The target is the endoribonuclease YbeY from Bacillota.

Target sequence: MEIIISSFDDSPVPASVTKVISSVLAMAAEVYQLTPGHEVSVTLADNQYIQELNREYRGKDRPTDVLSFALNEGDEPEILAGPDGIATLLGDIIISLEMAESQAREYGHSLERELAYLTVHGMLHLLGYDHEEAAEKILMRQEEESILSRLDIVRQE

Starting minibinder sequence: MAIVRWLMKQLKERLKRLYERLIKALAEASGDPEKAEELKENYEEAVKKLVKKYFKFIYEALQ

All structures and binding effects here are computed predictions, not measurements.

## Mutant 1

What happens when the binder takes R to W at position 14 and R to E at position 17? The mutant ranks lower than the starting design and is set aside. In the binder's first helix, W14 loses arginine's salt bridges to target E39 and D92, though it hydrogen-bonds to D92. Binder E17 puts a negative charge beside target E39, where repulsion may add to the cost.

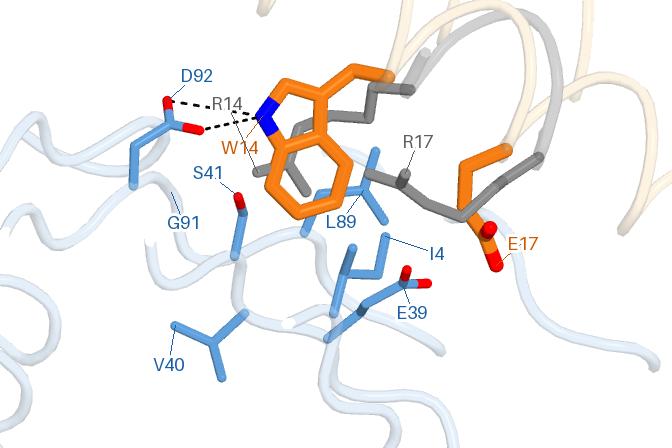
R to W at position 14 and R to E at position 17, with old side chains gray, new ones orange, and target residues, including E39 and D92, blue. Throughout, dashed lines are the polar contacts of just the one model drawn; the text counts only contacts that most of the models share.

## Mutant 2

What if R to E at position 17 comes with L to A at position 50? This is expected to be a far weaker binder. Binder E17 sits near the like charges of target E2 and E39, while A50, in the second helix, hardly reaches target L89, which leucine packed against. Repulsion and lost hydrophobic packing may both contribute.

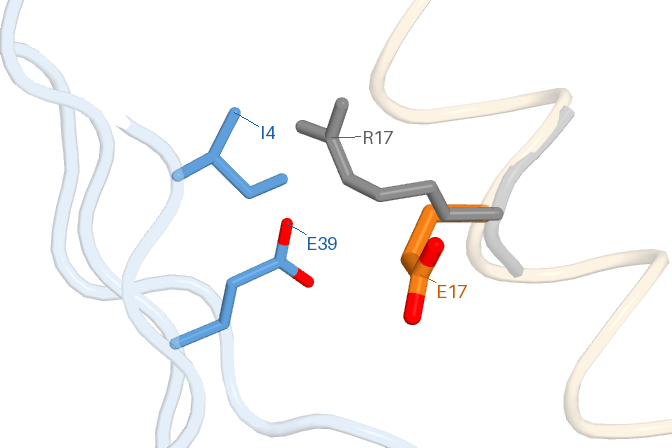
R to E at position 17, with target I4 and E39.

## Mutant 3

How do R to G at position 14 and R to Y at position 21 fare? The ranking is about unchanged, so neither is kept. Binder G14 gives up the salt bridges to target E39 and D92. Binder Y21 trades its own bridge to target E39 for a hydrogen bond and rests against target E2, E39 and A87, which may compensate.

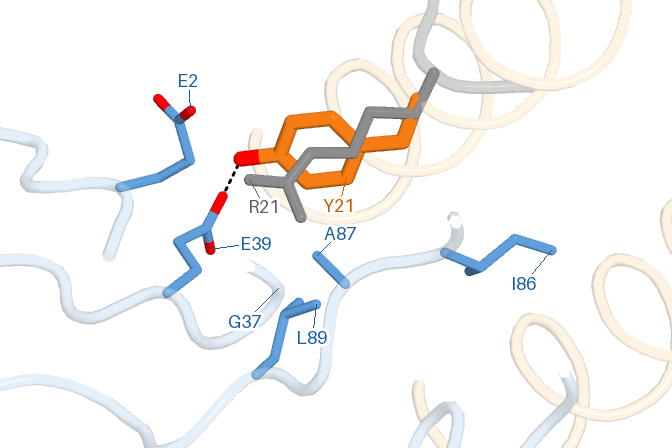
R to Y at position 21, with target E2, G37, E39 and A87.

## Mutant 4

What follows from A to G at position 2 and L to F at position 39? The modelled interaction gets weaker. Binder G2 keeps the backbone hydrogen bond to target E56 but loses contact with target E52, and glycine may also loosen the helix. Binder F39 retains contact with target P83 and adds D84.

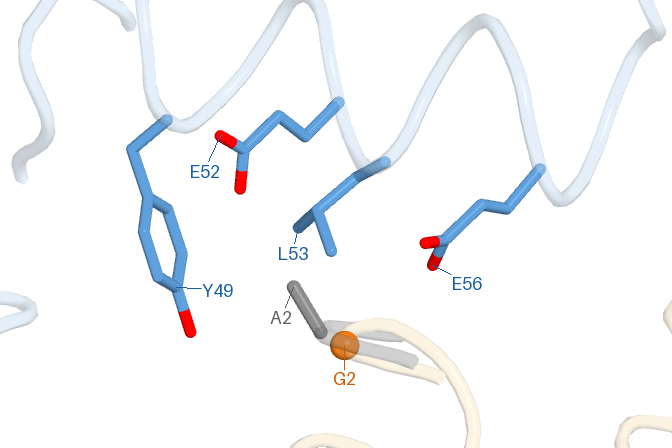
A to G at position 2, with target E52 and E56.

## Mutant 5

How does R to E at position 17 do alongside K to L at position 52? The pair is computed to be unfavorable. Binder K52 only grazed target E76, and leucine makes no lasting contact. The likelier cause is binder E17, which again turns attraction to target E39 into repulsion.

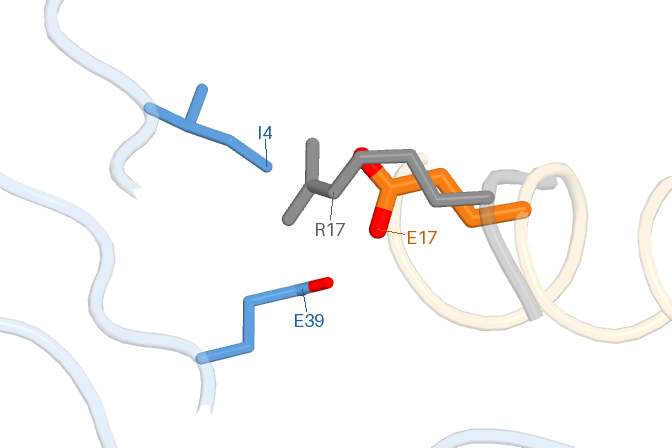
R to E at position 17, with target I4 and E39.

## Mutant 6

What about K to E at position 49 and A to N at position 61? Together they are expected to reduce affinity. Binder E49 largely loses lysine's packing against target I79, and binder N61 loses alanine's contact with target Y57. Both new side chains may be less suited to these nonpolar contacts.

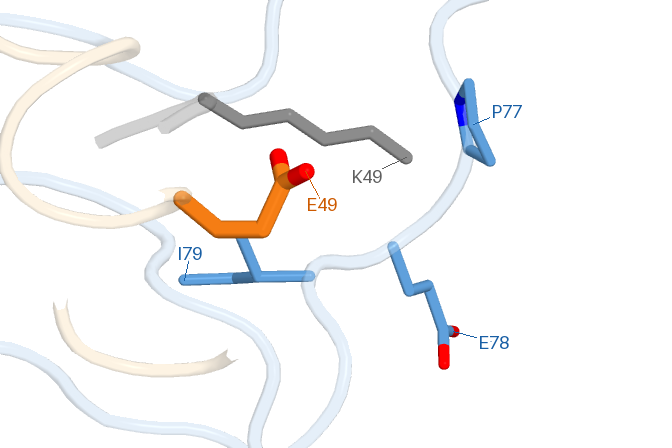
K to E at position 49, with target P77, E78 and I79.

## Mutant 7

What do L to I at position 39 and F to L at position 57 do? This mutant ranks lower. Binder I39 still meets target P83, but binder L57 only brushes target F69 and L71, against which the phenyl ring packed. Leucine may be too small to cover this hydrophobic patch.

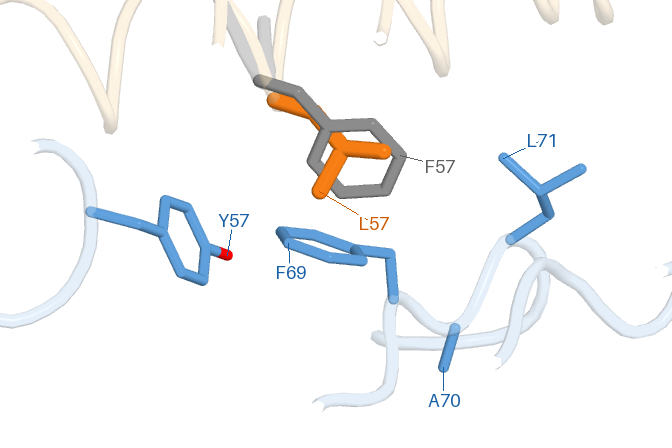
F to L at position 57, with target Y57, F69 and L71.

## Mutant 8

How does the binder respond to L to E at position 39 and E to A at position 60? Predicted affinity stays about level, and neither replacement is carried forward. Binder E39 loses most of the contact with target P83, and binder A60 loses the hydrogen bond to target Y57. Both contacts seem dispensable, though a new salt bridge from binder R21 to target E2 may offset their loss.

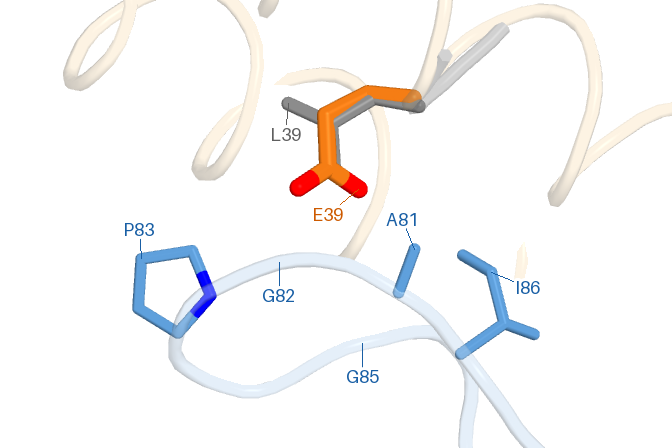
L to E at position 39, with target G82 and P83.

## Mutant 9

What comes of I to V at position 3 and R to Y at position 14? A weaker binder is expected. The shorter binder V3 keeps contact with target L53, E56 and Y57 but no longer reaches F69. Binder Y14 hydrogen-bonds to target D92 but cannot form arginine's salt bridges. Since glycine was tolerated at position 14, those bridges alone are an unlikely explanation.

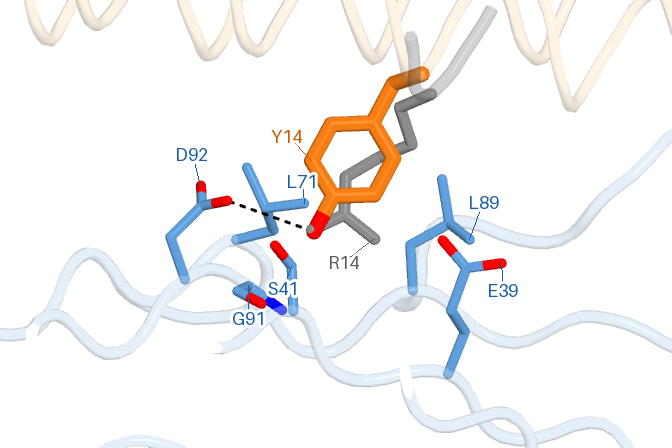
R to Y at position 14, with target E39, L89, G91 and D92.

## Mutant 10

Where do R to M at position 21 and K to R at position 53 leave the design? It ranks about the same, so the starting design remains the best design so far. Binder M21 loses the polar links to target G37 and E39. Binder R53 preserves the positive charge, the salt bridge to target E76 and the packing against target I79.

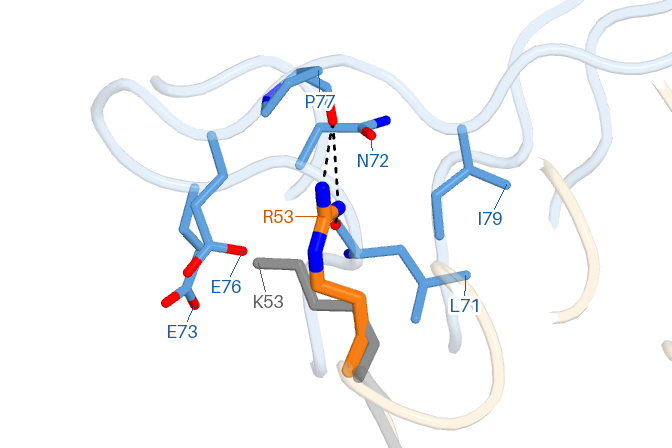
K to R at position 53, with target L71, E76, P77 and I79.

## Mutant 11

What is the effect of N to M at position 42 and F to M at position 57? The modelled interaction weakens. Binder M42 gains contact with target A81, while binder M57 keeps target F69 but loses L71. As with leucine, a side chain without a ring may fill this site less well.

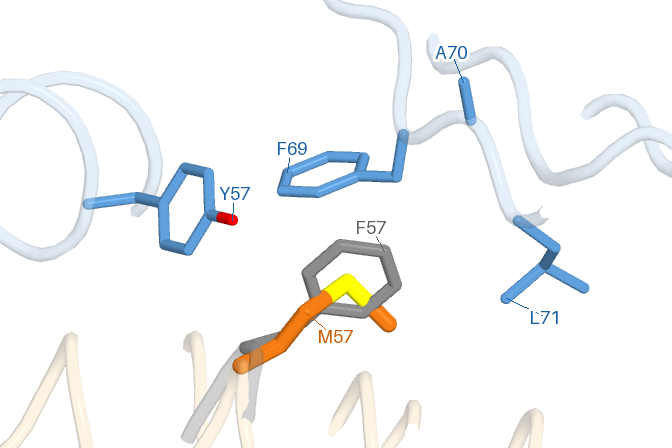
F to M at position 57, with target F69 and L71.

## Mutant 12

How do R to N at position 17 and A to W at position 61 perform? They are computed to be unfavorable. Binder N17 hydrogen-bonds to target E2 but lacks the salt bridge to E39, and the bulky binder W61 lies against target E56 and Y57. Losing the positive charge may matter even without repulsion, although tryptophan could also be responsible.

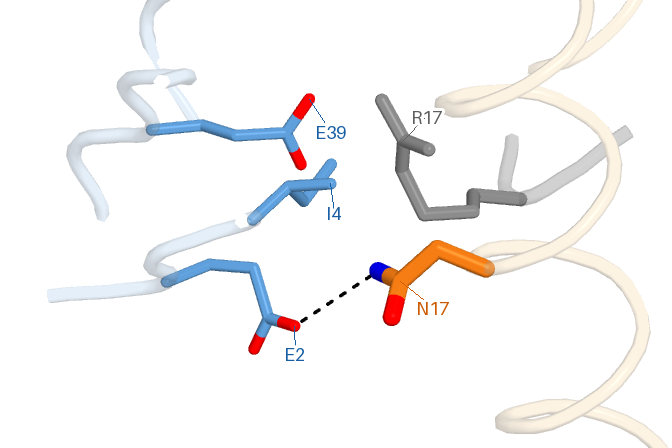
R to N at position 17, with target E2, I4 and E39.

## Mutant 13

What if R to G at position 14 is paired with A to K at position 46? Little change in affinity is expected, and neither is kept. Binder G14 again forfeits the salt bridges, but binder K46 reaches target I86 and binder Q10 gains a hydrogen bond to target D92. Despite its many contacts, binder R14 appears replaceable.

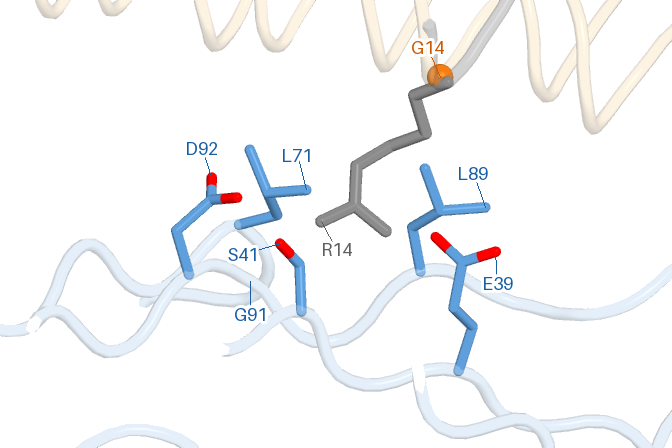
R to G at position 14, with target E39, L89 and D92.

## Mutant 14

What results from I to E at position 3 and E to L at position 60? The modelled interaction gets much weaker. Binder E3 loses target F69 and brings a negative charge close to target E56, in otherwise largely hydrophobic surroundings. Binder L60 loses the hydrogen bond to target Y57, but that loss was tolerated in mutant 8, which points toward position 3.

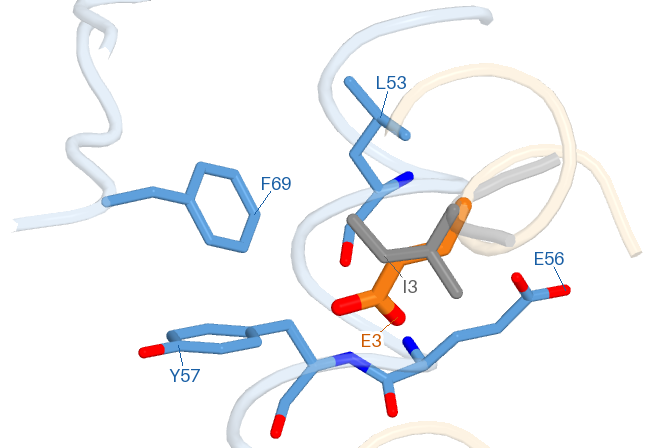
I to E at position 3, with target L53, E56, Y57 and F69.

## Mutant 15

How do W to F at position 6 and K to R at position 53 fare? The mutant ranks higher and becomes the best design so far, carrying both forward. Binder F6 still packs against target T43, F69, D92 and I94, but loses the Y49 contact and the hydrogen bond to T43. Binder R53 hydrogen-bonds to the backbone of target L71, here without lysine's salt bridge to E76, and binder Q10 gains a hydrogen bond to target D92. The smaller ring may fit better, but the contacts do not clearly explain the gain.

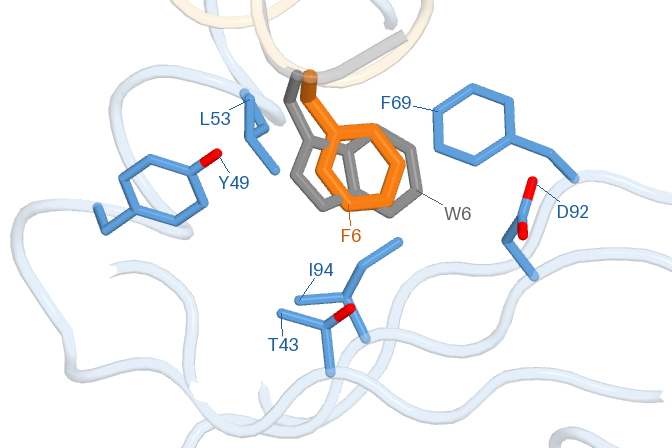
W to F at position 6, with target T43, Y49, F69, D92 and I94.

## Mutant 16

On this new background, what do L to I at position 7 and L to K at position 39 do? The pair is computed to be roughly neutral and is not kept. Binder I7 has less contact with target F69 than leucine did. Binder K39 still rests against target P83, plausibly through the nonpolar part of its side chain.

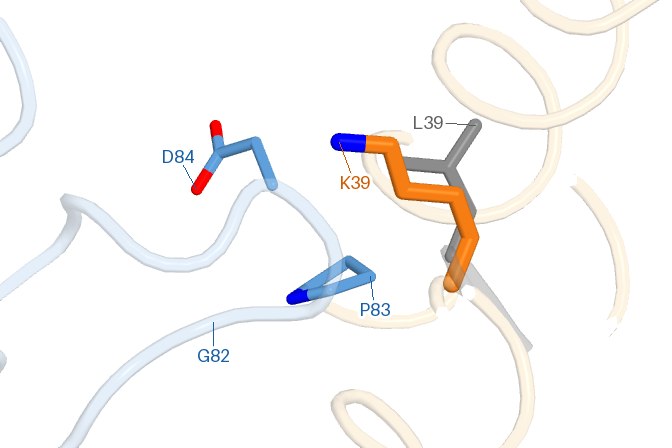
L to K at position 39, with target G82, P83 and D84.

## Mutant 17

What happens with M to S at position 1 and L to F at position 7? They are expected to enhance affinity over mutant 15, and both are kept. At the binder's N terminus, S1 hydrogen-bonds to target E56 where methionine only packed. Binder F7 keeps target F69 and also reaches Y57. A hydroxyl suits the acid and a ring suits the aromatic pair, so either replacement or both may account for the gain.

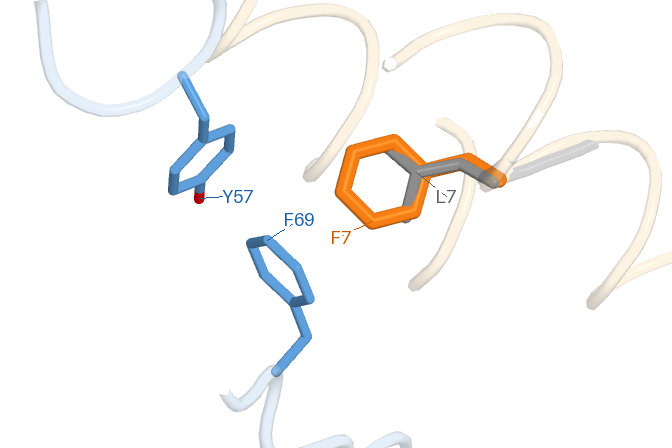
L to F at position 7, with target Y57 and F69.

## What the predictions favor

Mutant 17 is the best overall and is expected to be a stronger binder than the starting design. It carries M to S at position 1, W to F at position 6, L to F at position 7 and K to R at position 53.

Final sequence: SAIVRFFMKQLKERLKRLYERLIKALAEASGDPEKAEELKENYEEAVKKLVKRYFKFIYEALQ

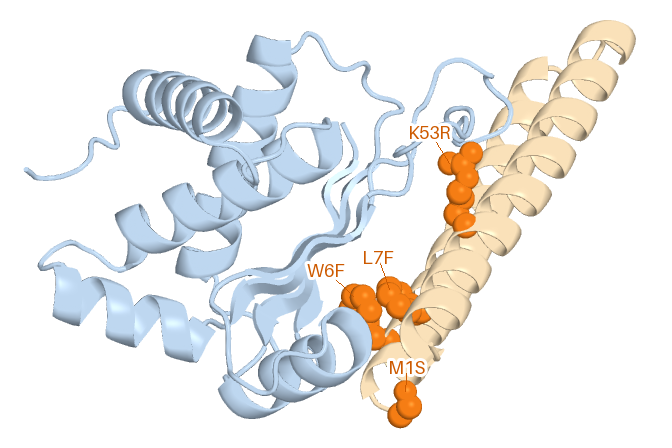
The final complex, with the target pale blue, the binder pale orange and the side chains that differ from the start as orange spheres.

Because replacements came in pairs, preferences at single positions are inferences. The predictions favor hydrophobic coverage of target F69 and its neighbors L53, Y57, L71 and I94. The binder supplies this with isoleucine at position 3 and phenylalanine at positions 6, 7 and 57, supported by leucine at position 50 against target L71 and L89.

Around that patch, the predictions favor partners for the target's acidic residues, most clearly arginine at binder position 17 facing target E39. The best design also places binder S1 against target E56, binder Q10 and Y54 against target D92, and binder R53 against target E76. Binder positions 14, 21, 39 and 60 appear more forgiving.

The predictions argue most strongly against negative charge at binder positions 3 and 17. They also disfavor designs that shrink the side chain at position 3 or 50, remove the ring at position 57, or exchange the small alanine at position 61 for asparagine or tryptophan.